The starting design was a 68-residue helical minibinder directed at ADP-ribosyl-(dinitrogen reductase) hydrolase, or possibly one domain of it, from an unclassified Psychrobacter. All structures and binding outcomes described here were computed rather than measured.

Target sequence: MCDKEEKTSGSKYYFSDDVLEKLKDKHDVTEQEVKQCFNNLSTRTLVETREKHKTSPDTRWFIAETRTGRQLKVCFMLISRKIHIKTAYEPNAKERAVYNKFTNNS

Starting binder sequence: QRLTYAEVVDRARPIVDRSGSPELRAAYDDFRAAVRSGSPDARENHAAFFVFAVGLTQDAILAIMRRL

This is the structural model for those sequences.
């Protein structure tokens, strides 16, 4: 049977309890789906610069697909040596257009 | 066109060395160690390194452009 456990106690991701609850209850997004999106990130992230959404440190975001092709917008902060997840949800058409505009202009 | 993790480790080294960022160095070192040991953590450690690299590089570029 599968006796090998690949879990690490030193994960690069931090999900607070409040964030986990929001992802599950509001957005129907799993922790694994978020991690899959980071594994599929192949271009730049964007910084949220609008004053009413401003955080310290800056909130960053990107759009990528899960393993099954579900497209998610993922918002996170870089704090110390970890990726702190703020939220993740299916983006609307405007959010997809913004991301494509600012990351596909190679 | 696609690089192996070992190739990413080699090509990223001068970028990490020039950055002066302890956080980027730490993420790079964890990724490199996972690659060298054949650890299953290499994928997660690569993703973390990539995210730190593009975030810090973009911030540095923005800071320079705003000097005017």
């Amino acid at each position: 049977m599968c006796d090998k456990e690949e879990k690490t106690s030193g994960s690069k991701y931090y999900f607070s309890d409040d964030v986990l609850e929001k992802l599950k209850d509001k957005h129907d997004v799993t922790e694994q789906e978020v991690k899959q999106c980071f594994n599929n990130l192949s271009t730049r992230t964007l910084v949220e610069t609008r004053e009413k959404h401003k955080t310290s440190p800056d909130t960053r975001w990107f759009i990528a697909e899960t393993r099954t092709g579900r497209q998610l917008k993922v918002c996170f902060m870089l704090i110390s040596r970890k990726i702190h997840i703020k939220t993740a949800y299916e983006p609307n058409a405007k959010e997809r257009a913004v991301y494509n505009k600012f990351t596909n202009n190679s | 066109q696609r690089l192996t993790y070992a190739e990413v480790v080699d090509r990223a080294r001068p970028i990490v060395d020039r950055s002066g960022s302890p956080e980027l160095r730490a993420a790079y070192d964890d990724f490199r160690a996972a690659v060298r040991s054949g650890s299953p953590d290499a994928r997660e450690n690569h993703a973390a390194f990539f995210v730190f690299a593009v975030g810090l590089t973009q911030d540095a570029i923005l800071a320079i452009m705003r000097r005017l």

The binder's third helix formed most of the interface. Its Ala47, Val51 and Phe52 covered a hydrophobic surface comprising target Phe38, Phe76, Leu78 and Ile83, while its Phe50 lay along the target loop from Leu41 to Thr43. Binder Glu44 hydrogen-bonded to target Ser11 and the Lys12 backbone. From the second helix, Asp30 formed a salt bridge with target Lys12, and Glu23 and Ala26 met target Ser80 and Arg81, respectively. All mutations were made in the binder, each mutant deriving from the best design so far, termed the parent sequence.

## Mutant 1

Arginine 43 to phenylalanine with valine 54 to isoleucine was judged a large setback for predicted binding. Arg43 had rested against target Asn39, close to the like-charged target Arg67, and Val54 had grazed target Thr45. The mutant could not be placed reliably on the target, so neither mutation could be singled out.

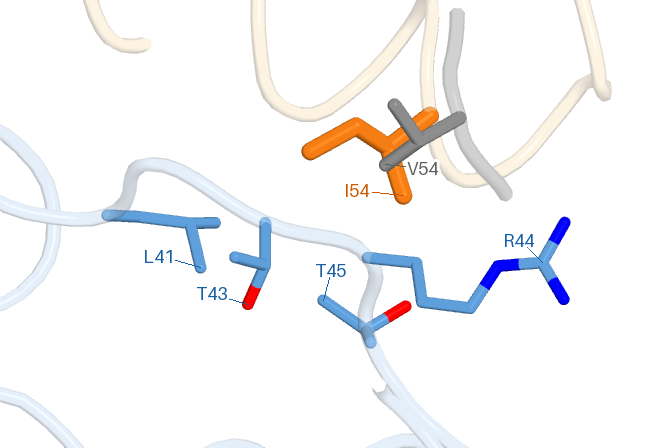
Valine 54 to isoleucine near target Arg44 and Thr45, with the old side chain gray, the new one orange and target residues blue. Throughout, dashed lines are the polar contacts of just the one model drawn; only those that persist from model to model count as bonds in the text.

## Mutant 2

Phenylalanine 52 to valine, valine 54 to isoleucine and glutamine 58 to lysine appeared to hurt predicted binding severely. Phe52 had spanned target Leu78, Arg81 and Lys82, whereas valine scarcely reached Leu78. Ile54 settled against target Arg44 and Thr45, and Lys58 only brushed Arg44. The binder shifted and its Ala47 left target Phe38, suggesting that the aromatic ring had helped seat the helix.

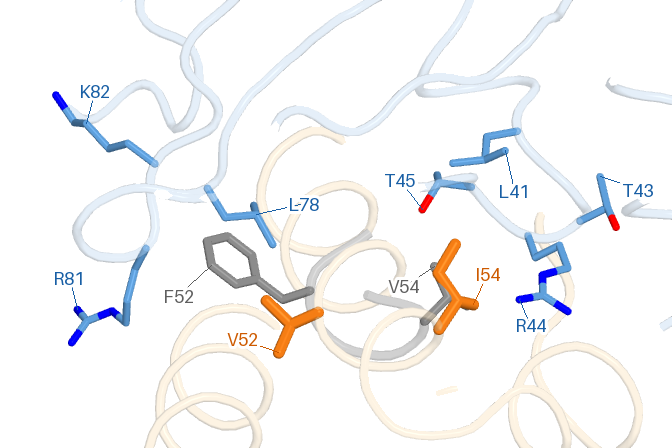
Valine 54 to isoleucine and phenylalanine 52 to valine, with target Arg44, Thr45, Leu78 and Arg81.

## Mutant 3

Aspartate 10 to glutamate, alanine 26 to serine and glycine 55 to alanine gave a positive computed outcome against the parent sequence. Ser26 kept its contact with target Arg81 and added a hydrogen bond. Ala55 packed against target Arg60, replacing glycine's backbone hydrogen bond, and alanine also generally stabilizes helices. Position 10 stayed off the interface. The three mutations were carried forward together.

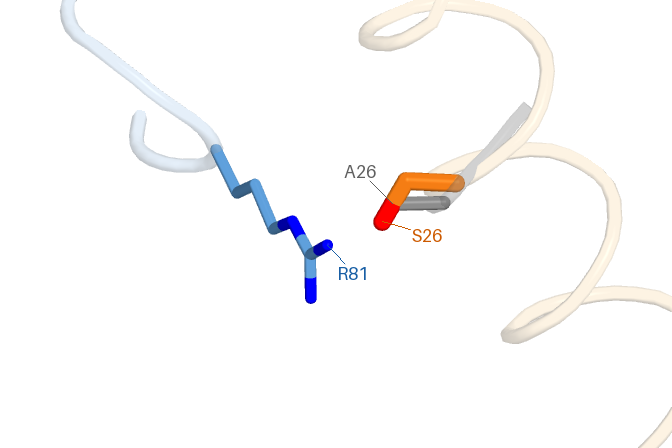
Alanine 26 to serine beside target Arg81.

## Mutant 4

With serine 26 to aspartate and asparagine 45 to tryptophan, the binder was expected to bind much worse. Despite its complementary charge, Asp26 lost the serine's hold on target Arg81. Trp45 pressed on target Lys12, which asparagine had only skimmed. The binder moved and its Glu44 released Lys12, possibly because of the bulky indole.

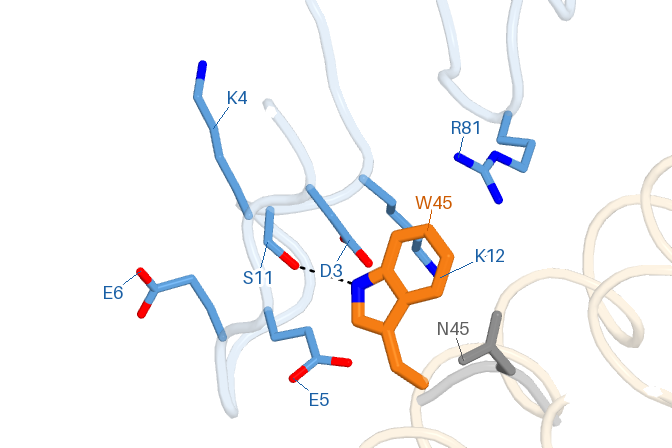
Asparagine 45 to tryptophan near target Ser11 and Lys12, with the old binder superposed on the new pose.

## Mutant 5

Aspartate 41 to asparagine with phenylalanine 50 to alanine was rated strongly unfavorable for predicted binding. No dependable complex emerged. Asp41 had made no stable target contact, so the likelier cause was removal of the ring lying along target Leu41, Ser42 and Thr43.

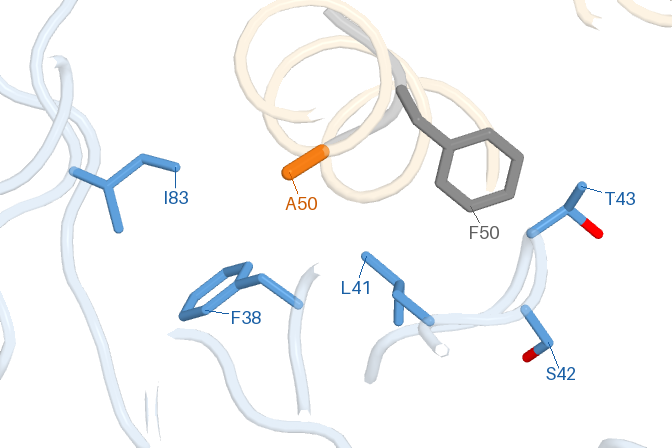
Phenylalanine 50 to alanine, with target Leu41, Ser42 and Thr43.

## Mutant 6

Phenylalanine 50 to tyrosine, aspartate 59 to tyrosine and leucine 62 to arginine seemed to impair modelled binding greatly. Asp59 had formed a salt bridge with target Arg44, and Leu62 had leaned on target Thr43 and Arg44. Replacing that acid and adding a positive charge plausibly disfavored this region. The binding position was uncertain, and the effect of Tyr50's hydroxyl could not be separated.

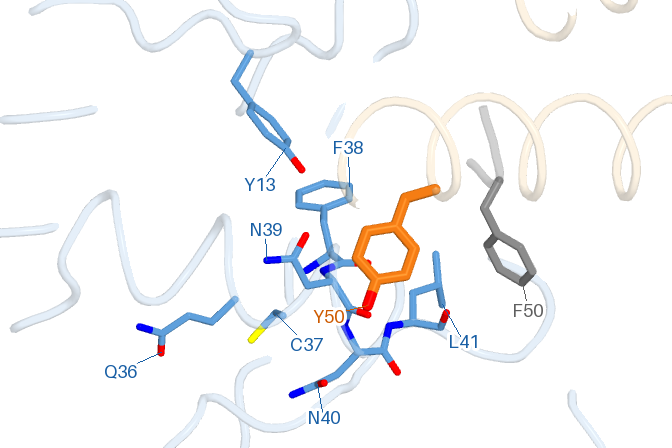
Phenylalanine 50 to tyrosine near target Phe38 and Leu41, with the variant superposed on the earlier pose.

## Mutant 7

Arginine 43 to leucine with phenylalanine 52 to tyrosine computed as negative for binding relative to the parent sequence. Leu43 still met target Asn39, and Tyr52 retained target Leu78 and Arg81 while hydrogen-bonding to the target Lys82 backbone. These contacts did not explain the decline. Elsewhere, binder Ser26 lost its hydrogen bond to target Arg81, and binder Arg66 approached the like-charged target Arg44.

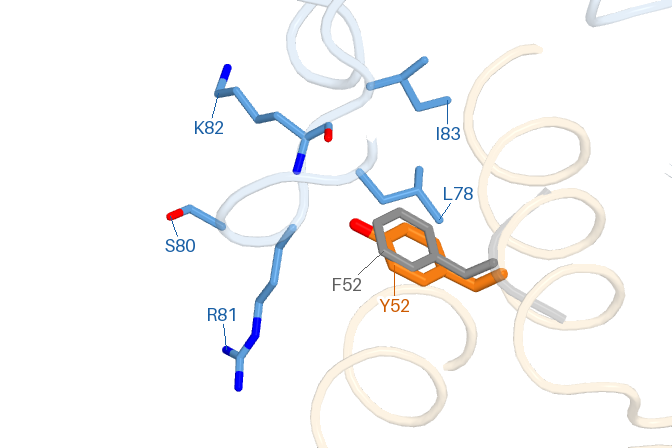
Phenylalanine 52 to tyrosine, with target Leu78, Arg81 and Lys82.

## Mutant 8

Once glutamate 44 to tyrosine and phenylalanine 52 to threonine were introduced, far weaker binding was predicted. The model found no convincing placement. The pair removed both the carboxylate engaging target Ser11 and Lys12 and the ring covering target Leu78, and either loss might have sufficed.

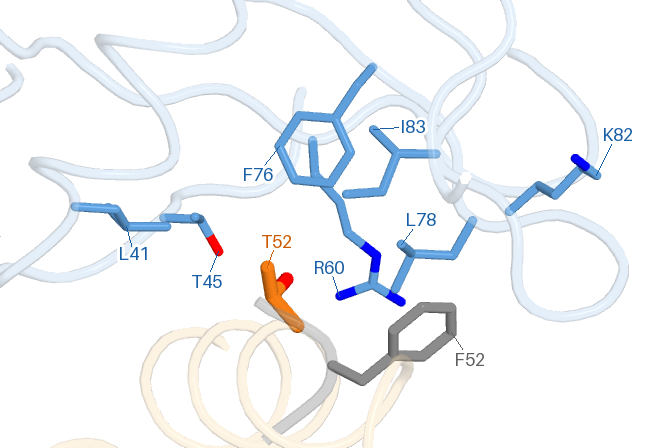
Phenylalanine 52 to threonine, with target Phe76, Leu78 and Ile83.

## Mutant 9

Aspartate 41 to glutamate, glutamate 44 to tryptophan and alanine 55 to methionine counted as a major loss for predicted binding. The complex was again unresolved. Position 41 had lain outside the interface, but tryptophan could not reproduce Glu44's carboxylate hydrogen bonds, and methionine may have crowded target Arg60.

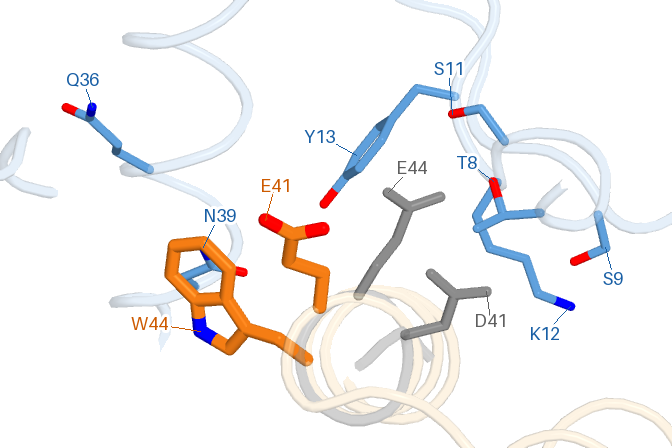
Glutamate 44 to tryptophan and aspartate 41 to glutamate near target Ser11, Lys12 and Tyr13, superposed on the earlier pose.

## Mutant 10

Proline 22 to glutamate, asparagine 45 to histidine and valine 54 to aspartate appeared to help predicted binding. Where Val54 had simply touched target Arg44, aspartate formed salt bridges with target Arg44 and Arg60 and hydrogen bonds to the side chain and backbone of target Thr45. Glu22 paired with target Arg81, which proline had not engaged, and His45 rested on target Lys12. Binder Arg66 also gained hydrogen bonds to the backbone of target Ser42 and Thr43. Charge complementarity probably outweighed the few contacts lost, and this mutant became the parent sequence.

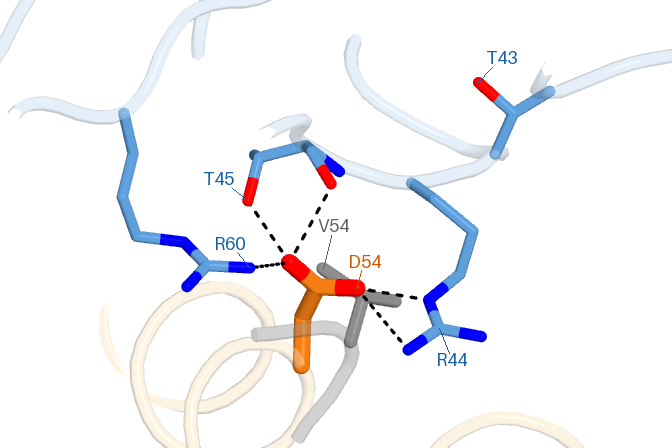
Valine 54 to aspartate among target Arg44, Thr45 and Arg60.

## Mutant 11

For glutamate 22 to methionine with alanine 27 to glycine, the computed comparison with the parent sequence was unfavorable. Methionine gave up the salt bridge to target Arg81 and found no replacement. Position 27 remained marginal to target Lys12, although glycine may have loosened the helix.

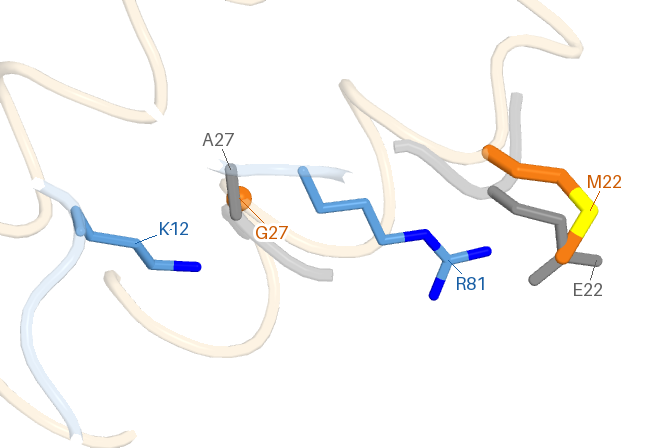
Glutamate 22 to methionine and alanine 27 to glycine, with target Lys12 and Arg81.

## Mutant 12

A binder carrying serine 39 to aspartate, phenylalanine 50 to leucine and aspartate 59 to serine was expected to bind worse. Leu50 reached target Leu41 but no longer Ser42 or Thr43, and Ser59 forfeited the salt bridge to target Arg44. Binder Arg66 lost its hydrogen bonds to the same loop, while position 39 stayed clear of the target. A looser grip on this loop likely explained the result.

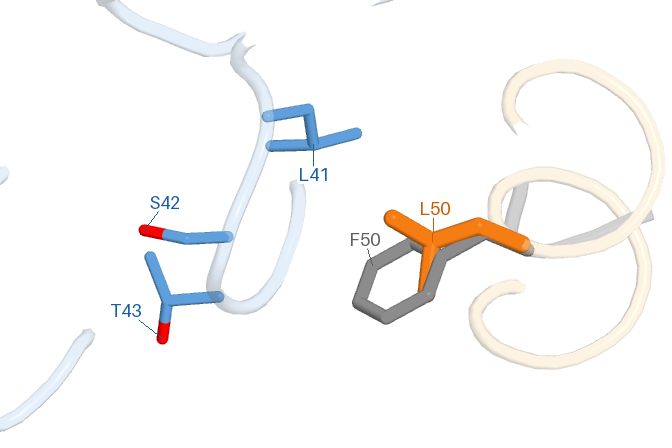
Phenylalanine 50 to leucine beside target Leu41, Ser42 and Thr43.

## Mutant 13

Glutamate 23 to aspartate with alanine 42 to valine was judged a gain for predicted binding. Glu23 had only glanced off target Ser80 and Arg81, whereas the shorter aspartate sat against Arg81 and hydrogen-bonded to its backbone. Binder Phe52 also reached target Ile83. Position 42 made no lasting contact, so Asp23 was the more evident contributor. Both mutations entered the parent sequence.

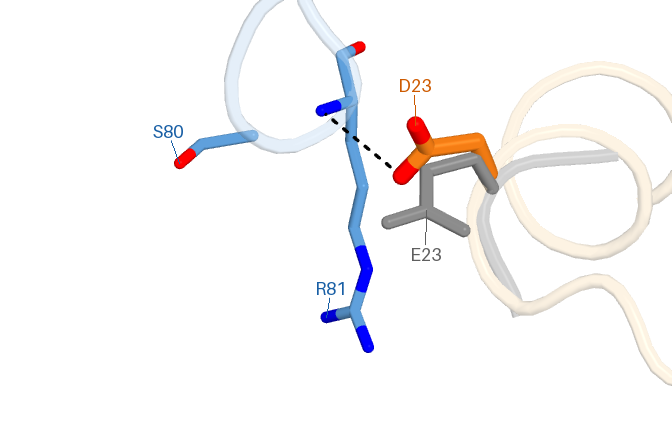
Glutamate 23 to aspartate beside target Ser80 and Arg81.

## Mutant 14

Aspartate 23 to arginine with alanine 47 to glycine seemed to damage modelled binding heavily. Arg23 abandoned target Arg81 for Leu78, near the like-charged target Arg60, and Gly47 lacked the methyl group that had rested on target Phe38. The binder was displaced, plausibly through both repulsion and poorer packing.

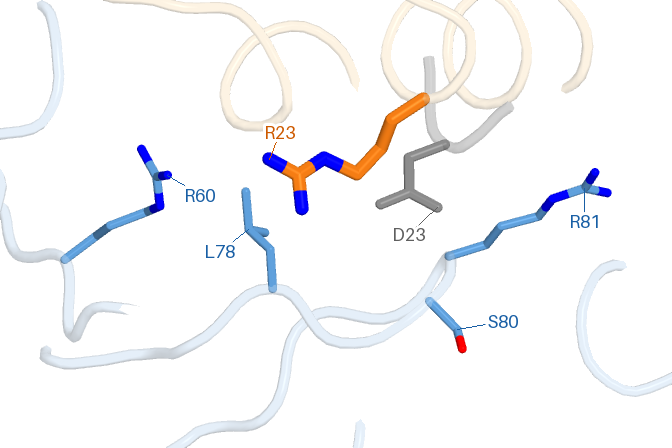
Aspartate 23 to arginine, with target Arg60, Leu78 and Arg81.

## Mutant 15

Glutamate 22 to aspartate, aspartate 23 to glutamate and alanine 55 to glycine computed as worse for binding than the parent sequence. Asp22 lost the salt bridge to target Arg81, Glu23 lost the hydrogen bond to its backbone, and Gly55 hardly reached target Arg60. Net charge was unchanged, suggesting that side-chain length mattered.

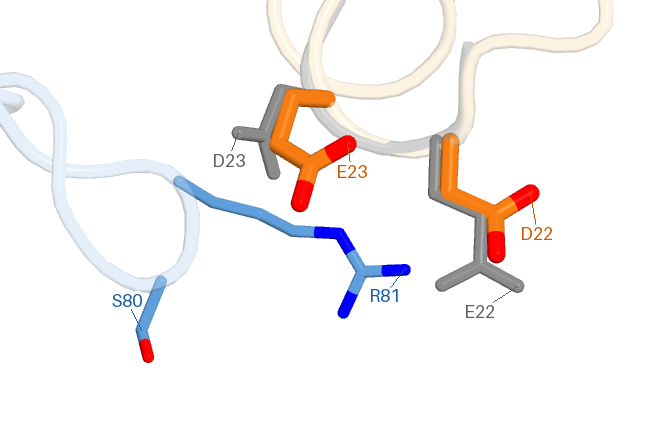
Aspartate 23 to glutamate and glutamate 22 to aspartate, with target Ser80 and Arg81.

## Mutant 16

When aspartate 23 to isoleucine and alanine 55 to valine were made, weaker binding was predicted. Ile23 touched target Ser80 instead of bonding to Arg81, and the salt bridge from binder Glu22 disappeared. Val55 added contacts with target Phe76 and Leu78, but binder Val51 lost Leu78, so the extra bulk may merely have redistributed packing.

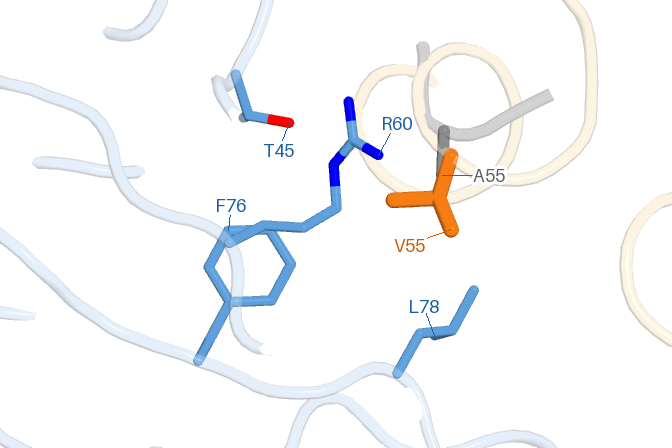
Alanine 55 to valine, with target Arg60, Phe76 and Leu78.

## Mutant 17

Aspartate 30 to histidine, glutamate 44 to leucine and alanine 55 to aspartate was rated a setback for predicted binding. His30 traded the salt bridge with target Lys12 for contacts with target Lys7 and Thr8. Leu44 made backbone hydrogen bonds to target Tyr13 and Asn39 but lost glutamate's links to Ser11 and Lys35. Asp55 paired with target Arg60, yet binder Phe50, Val51 and Asp54 each lost some packing. The new contacts apparently did not compensate.

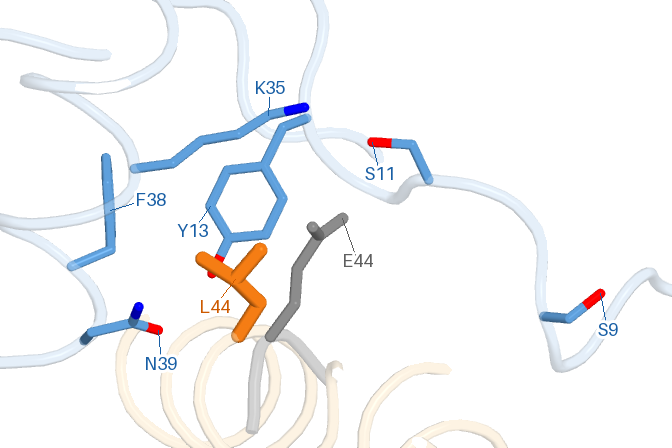
Glutamate 44 to leucine, with target Ser11, Tyr13, Lys35 and Asn39.

## Final design and target preferences

Mutant 13, which accumulated the mutations of mutants 3 and 10, was the best design. It had a confidently modelled interface and was predicted to bind far better than the starting design.

Final binder sequence: QRLTYAEVVERARPIVDRSGSEDLRSAYDDFRAAVRSGSPDVREHHAAFFVFADALTQDAILAIMRRL

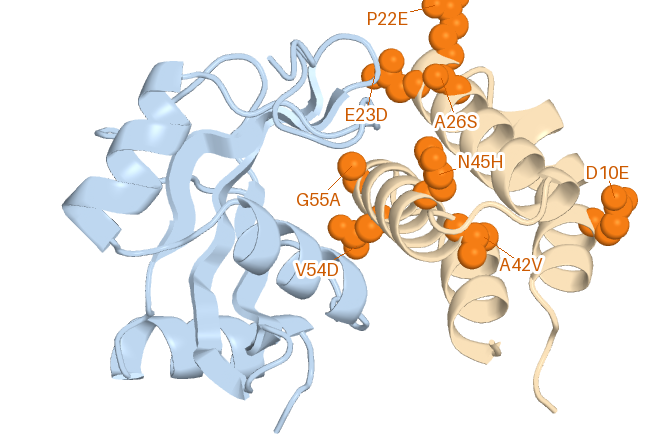
The final complex, with the target pale blue, the binder pale orange and side chains differing from the start as orange spheres.

Because mutations were always combined, preferences at single positions were inferred. The predictions favored a hydrophobic core of binder Ala47, Val51 and Phe52 over target Phe38, Phe76, Leu78 and Ile83, with binder Phe50 along the Leu41 loop and a small alanine at position 55.

Around this core, they favored binder acids matched in length to the target's basic residues: Asp54 for Arg44 and Arg60, Asp59 for Arg44, Glu22 and Asp23 for Arg81, Asp30 for Lys12, and Glu44 for Lys35 and nearby Ser11. Extra acids at positions 26 and 55 did not accompany gains. The predictions argued against replacing either interface phenylalanine, placing large aromatics at binder positions 44 or 45, putting glycine in the contact helices, and adding arginine at positions 23 or 62, near the target's own arginines.